# Side-chain swaps in a minibinder against a TfoX/Sxy family protein

The binder covered a surface of strands and loops on a TfoX/Sxy family protein from Luteimonas, where aromatic and aliphatic side chains lay among lysines and arginines.

Target sequence: MRTNDNEFLRFVFEQLSALPDLSAADFFGGTGIKAGTAMFAMIMDGTLYFATDEASRQEYVAFGSRRFSYRTKSRLVETKFFEVPAEVLDDRERLAEFAKCAIAVVQATSHARTRGRRKQEG

Starting 90-residue minibinder: DPPNEPGYEPVYLTLRLPISRFKSEKDMDRYVKFFADQVSGLIFLVPAPAFYEFEAEEIPGGLLQINVTVYTTDADDWRDVLEHLGEKMQ

Computed backbone of the complex, before any changes:
């Protein structure tokens, strides 16, 4: 089955071709895009978002980009992910710069502890 | 080791799934990896600072048990998020 999200995902990966070793997987009804294990980008409802910190966010706001938010039972949660401006998305060099910054943001927050899988017999 | 930083507290998600729902051990391994990837992605999406532990094990009765522990400064937000994840993954 094919959707507009699949076509957009292909386009996004073409635009990110300067960055090595990226991967994508389903993430909560959209697509998460990782550099290694760190999710720095996502596609939700056909829109590409990059992670930001307080410094990098200012440029997104200057473009008029909106923040990604989601609703829980009791409230709207505002995230650090912002829409990539169309002008940036269409310019591979600028997109790569924005993506590298987003990767740096998420690498600073990456913590993971995983316990091994095991089988127990009754 | 458990965190010893002030303001961090644990939030838990546990699921138990029949192993028979999976076509093979490889299929179950892919599901477990997919589940772990959702938790890993959430660490970057949810604003509250957090880190996590993920465990998957087969337990008696033909069940796969998934244990997720998230240590965070905003347990209410993470509890809502993990409840949603649990519903999605069932």

All structures and effects on binding came from prediction and are plausible estimates, not measurements. Each step made one or two swaps in the binder and was compared with the parent, the best design up to that point.

## 1. Phe51Val and Ala56Asp

These swaps left predicted binding about the same. Both lay in the binder's second strand, where position 51 only grazed target His111 before and after. Position 56 brushed target Arg118, and as aspartate also Arg117, without forming a salt bridge. The starting design remained the parent.

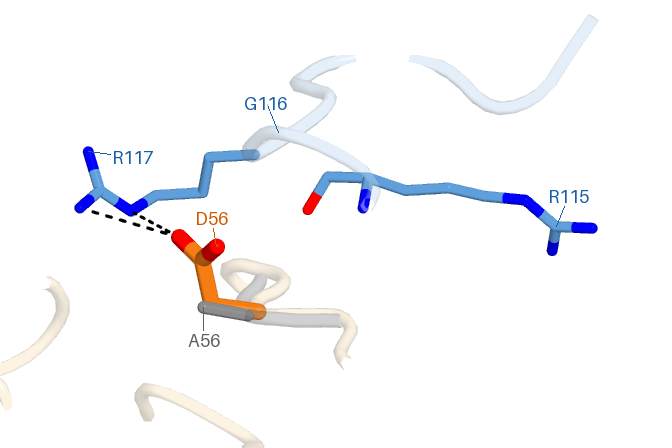
Ala56Asp near target Arg115, Gly116 and Arg117, with the old side chain gray, the new one orange and target residues blue. Only one of the repeated predictions is pictured each time, with dashes for its possible hydrogen bonds; some don't hold up in repeat predictions, and the text doesn't count them.

## 2. Phe54Tyr

Phe54Tyr ranked level with the parent and was dropped. The phenylalanine had hardly reached target Arg115, whereas tyrosine packed against Arg115 and Gly116 and made a backbone hydrogen bond with Arg115. Lost packing elsewhere, on target Phe27 and Phe28, may have offset this gain.

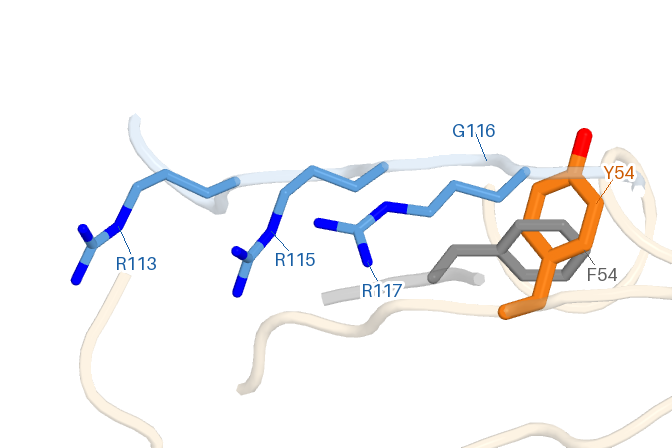
Phe54Tyr with target Arg113, Arg115, Gly116 and Arg117.

## 3. Leu45Val and Asp80Gly

The pair was predicted to impair binding. Leu45, in the first helix, had nestled among target Phe27, Met42, Phe68, Tyr70, Thr79 and Phe81, and the shorter valine no longer reached Met42, Phe68 or Tyr70. In the second helix, Gly80 gave up most of the aspartate's contact with target Thr72. Either loss could have contributed.

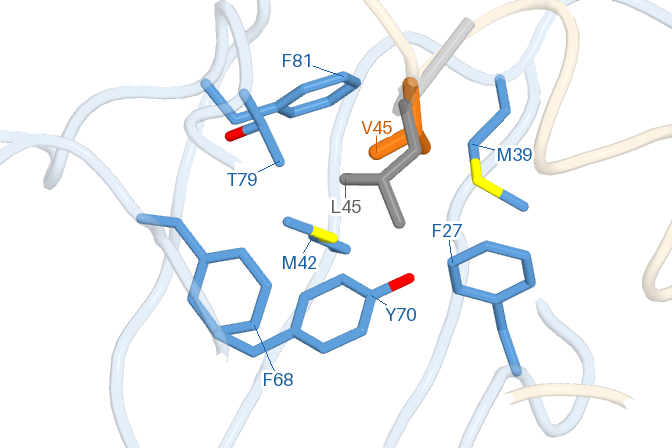
Leu45Val among target Phe27, Met39, Met42, Phe68, Tyr70, Thr79 and Phe81.

## 4. Phe44Trp and Tyr52Leu

This variant ranked far worse. The first-helix Phe44 had rested on target Ala38, Met39 and Val106, while tryptophan lay against Phe81, Val105, Val106 and Thr109. Leu52 gained backbone hydrogen bonds with target Arg113 and Arg115, but binder Gln38 lost its bond to the target Phe28 backbone. The bulky indole may have disturbed the helix's seating, though its effect was not isolated.

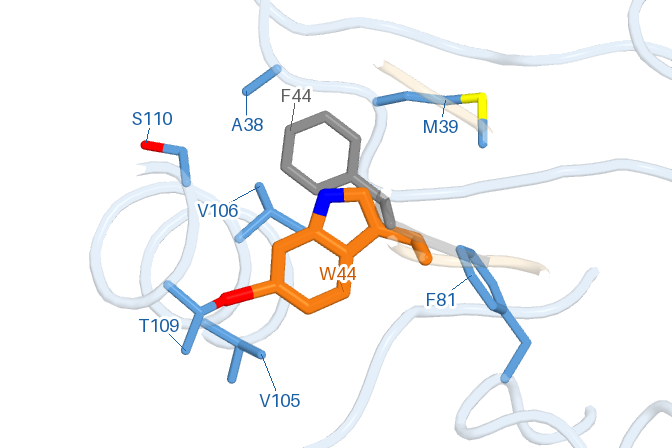
Phe44Trp with target Ala38, Met39, Phe81, Val105, Val106, Thr109 and Ser110.

## 5. Asp29Gln and Glu57Ile

Predicted binding was essentially unchanged, and the parent stood. Neither original residue had touched the target consistently. Gln29 skimmed target Arg117 and Ile57 packed on Gln120, while the salt bridge from binder Glu83 to target Lys73 disappeared.

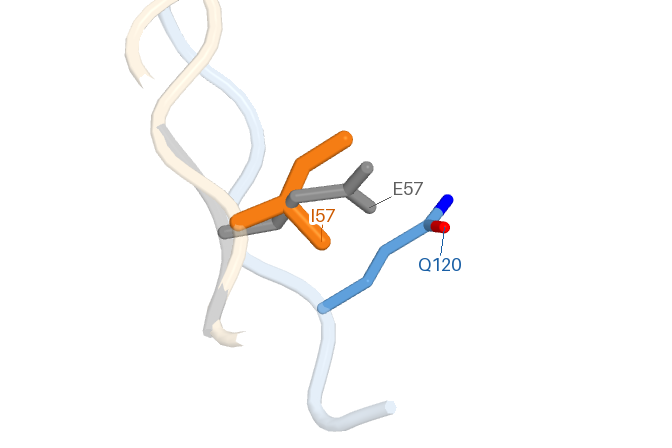
Glu57Ile beside target Gln120, with the old binder laid onto the new pose.

## 6. Leu42Ile and Phe51Gln

Together these swaps were predicted to destabilize the complex. Ile42, in the first helix, kept leucine's partners, target Phe27 and Phe28, and position 51 stayed marginal to target His111. Despite new contacts elsewhere, binder Pro47 left target Val77 and binder Val81 left target Tyr70. The β-branched isoleucine may have shifted the packing, but the local contacts offered no clear explanation.

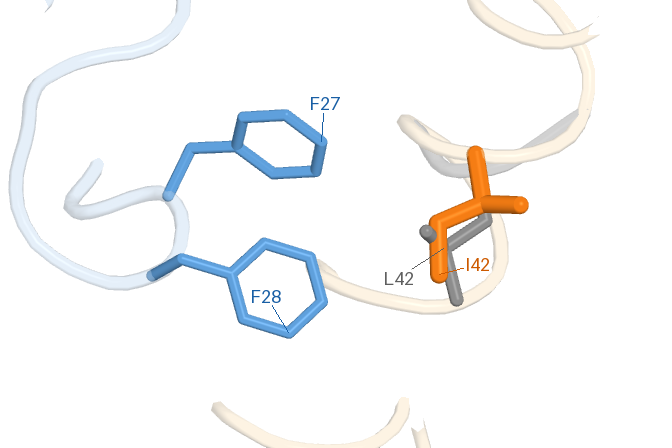
Leu42Ile against target Phe27 and Phe28.

## 7. Glu25Val and Pro47Gly

The resulting design was predicted to bind more weakly. Position 25 had no lasting target contact in either form. Glycine removed the packing of the loop residue Pro47 on target Val77, and binder Val81 lost target Tyr70. A looser loop with less nonpolar surface was a plausible cause.

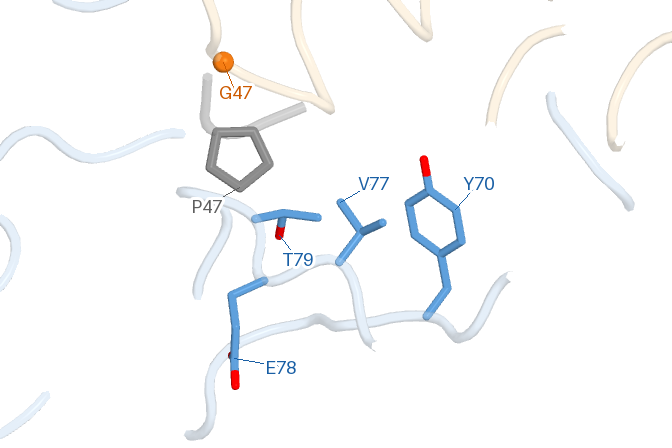
Pro47Gly near target Tyr70, Val77, Glu78 and Thr79.

## 8. Asp74Glu and Leu85Asn

These swaps ranked worse than the parent. The loop residue 74 lost its faint contact with target Arg75. Asn85, in the second helix, still met target Phe28, but a polar amide probably suited that ring less than leucine had. That helix gained some packing, while binder Leu42, Leu45 and Pro47 lost target Phe27, Phe68 and Val77, respectively.

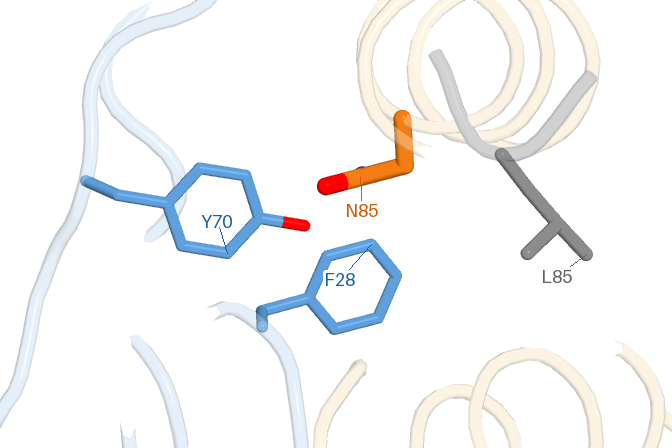
Leu85Asn with target Phe28 and Tyr70.

## 9. Val46Phe and Glu58Asp

The pair was predicted to improve binding and became the new parent. In the loop after the first helix, Val46 had scarcely reached target Tyr70, whereas phenylalanine spread over Tyr70, Val77 and Thr79. Glu58 had only brushed target Gln120, but Asp58 formed a salt bridge with Arg117, bonded to the Arg118 backbone and packed on Lys119. Binder Glu25 also paired with target Arg117 and Lys119. Better nonpolar coverage and charge pairing could both have helped.

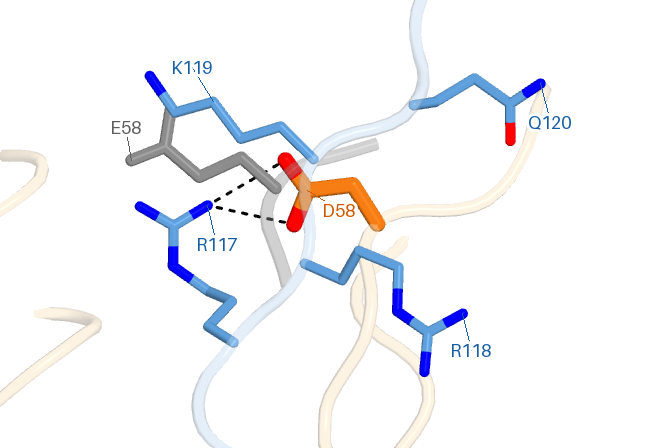
Glu58Asp with target Arg117, Arg118, Lys119 and Gln120.

## 10. Pro3Arg and Asp77Leu

This combination ranked better, and both swaps were carried forward. Leu77, in the second helix, gave up the aspartate's salt bridge with target Arg75, kept target Val77 and added packing on Tyr70. Binder Asp74 took over the bridge, and binder Asp80 gained a hydrogen bond to target Tyr70. Arg3 replaced a proline with no steady contact and brought a like charge near target Arg117, so leucine seemed the likelier contributor, although it was not tested alone.

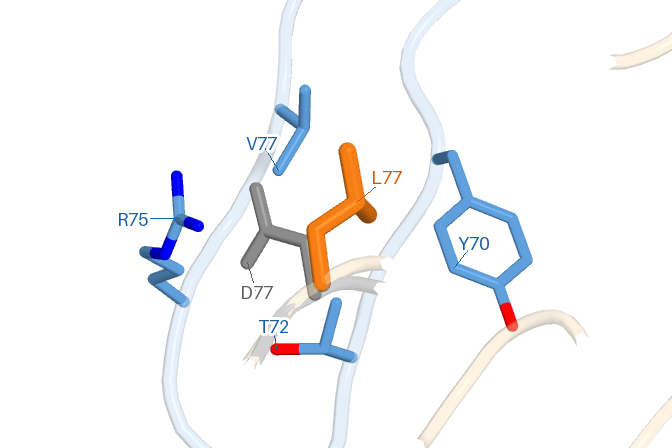
Asp77Leu with target Tyr70, Thr72, Arg75 and Val77, the old binder laid onto the new pose.

## 11. Phe44Leu

Phe44Leu was predicted to stabilize the complex and joined the parent. Leucine retained target Val106 and Thr109 and exchanged Ser110 for Met39, while the neighboring binder Leu45 regained target Phe27. A smaller, flexible hydrophobic residue apparently fitted here better than a ring, in keeping with the tryptophan variant of step 4.

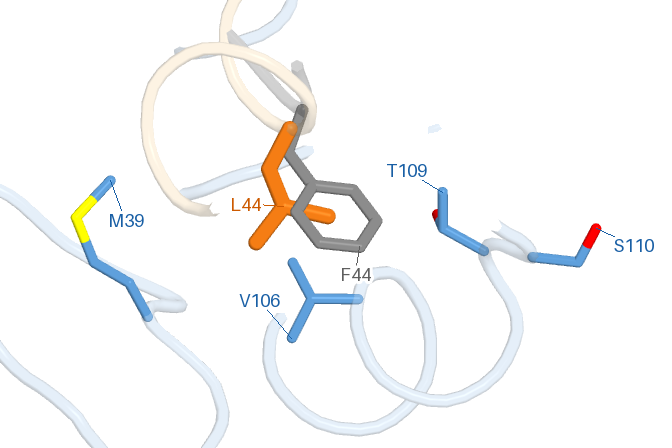
Phe44Leu among target Met39, Val106, Thr109 and Ser110.

## 12. Ile59Trp and Lys88Phe

The variant was predicted to bind more weakly. Trp59 lost isoleucine's slight contact with target Gln120, and Phe88, late in the second helix, packed on target Phe28 as lysine had. Alongside some gains elsewhere, binder Leu45, Pro47 and Tyr52 lost target Phe68, Val77 and His111, respectively. Neither ring had found a new partner.

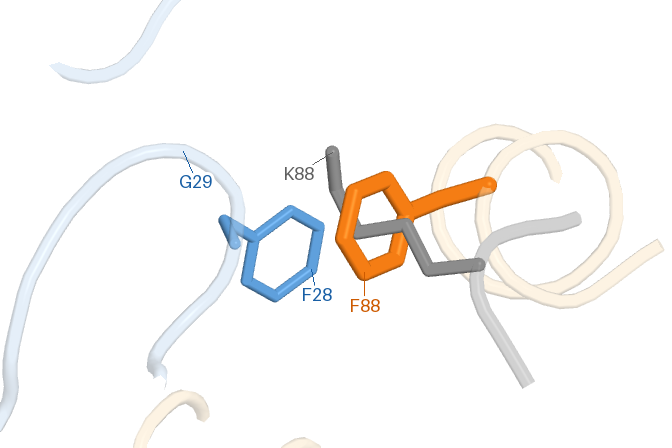
Lys88Phe beside target Phe28 and Gly29.

## 13. Glu57Phe and Lys88Arg

These swaps made little difference to the ranking and were not kept. Position 57 only grazed target Arg118 in both forms. Arg88 preserved the packing on target Phe28, presumably because arginine, like lysine, can lay a long chain against a ring.

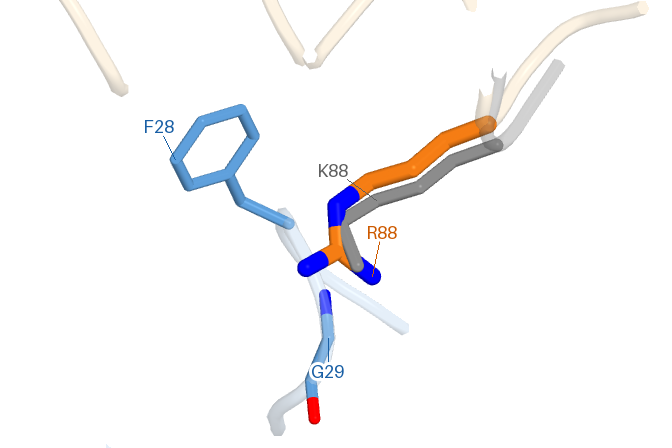
Lys88Arg beside target Phe28 and Gly29.

## 14. Leu42Phe and Lys88Val

Predicted binding was impaired by this pair. Phe42 kept target Phe27 and Phe28 and added Tyr70, but the short Val88 no longer reached Phe28. Binder Asp80 also lost its hydrogen bond to target Tyr70. Crowding at position 42 or lost reach at 88 could have been responsible.

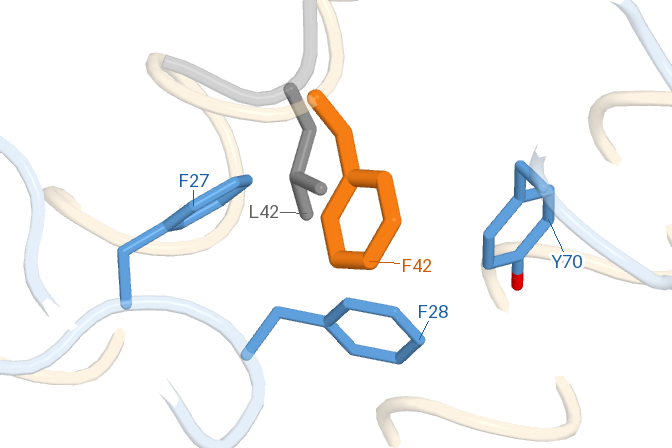
Leu42Phe with target Phe27, Phe28 and Tyr70.

## 15. Leu42Arg and His84Val

This design ranked below the parent. Arg42 left target Phe27 and Phe28 to pack on and hydrogen-bond with Tyr70. In the second helix, His84 had packed on target Phe28 and bonded to Tyr70, whereas valine merely brushed Lys73. Both swaps withdrew cover from Phe28, which probably outweighed the new bond.

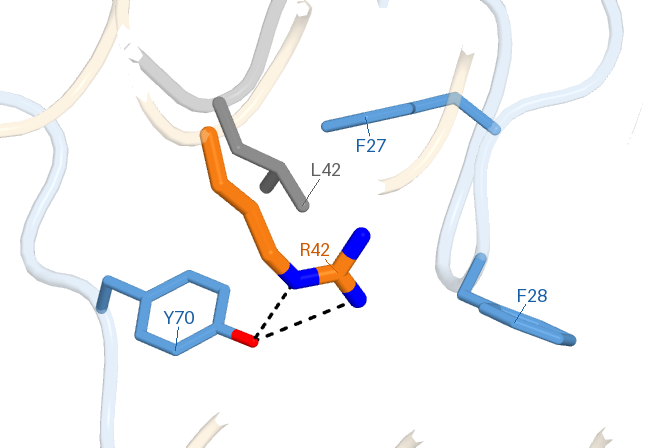
Leu42Arg with target Phe27, Phe28 and Tyr70.

## 16. Gln38Lys

Gln38Lys was predicted to destabilize the complex greatly. From the first helix, glutamine had hydrogen-bonded to the backbone of target Asp26 and Phe28 and packed on Phe27. Lysine only packed on Phe28, and binder Phe34 lost target Asp26. An amide can both donate and accept hydrogen bonds, while lysine only donates, which may explain why it could not substitute.

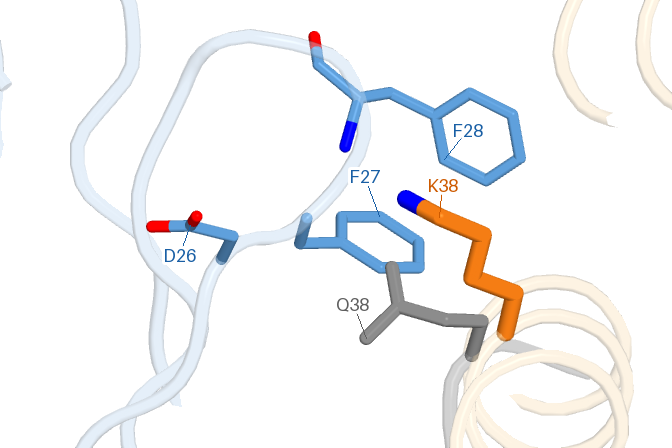
Gln38Lys with target Asp26, Phe27 and Phe28.

## The best design and what the predictions favored

The best design was that of step 11, carrying Pro3Arg, Phe44Leu, Val46Phe, Glu58Asp and Asp77Leu. It ranked far better than the start, and its interface was predicted with confidence.

Final sequence: DPRNEPGYEPVYLTLRLPISRFKSEKDMDRYVKFFADQVSGLILLFPAPAFYEFEAEDIPGGLLQINVTVYTTDADLWRDVLEHLGEKMQ

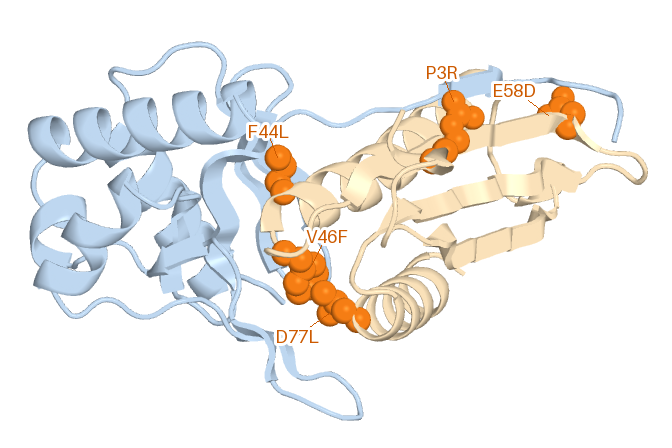
The whole final complex, with the target pale blue, the binder pale orange and side chains that differ from the start as orange spheres.

The predictions favored a hydrophobic core anchored by hydrogen bonds to the target backbone. Single swaps gave the clearest evidence, supporting glutamine at binder position 38 and leucine over phenylalanine at 44. Paired swaps suggested keeping Leu42, His84, Leu85 and a long side chain at 88 around target Phe28, with Leu45 filling its largely aromatic pocket. They also supported Phe46, Pro47 and Leu77 over the target's Tyr70 and Val77 patch.

At the rim, binder Asp29, Asp37, Asp74 and Glu83 complemented target Arg117, Lys34, Arg75 and Lys73, respectively, although the Asp58 salt bridge did not persist in the final model. Added contacts from binder positions 54 and 57 brought no net benefit. The predictions argued against lysine at 38 and, less directly, against tryptophan at 44, replacing Leu42, or shortening the side chains that covered the target's aromatic surface.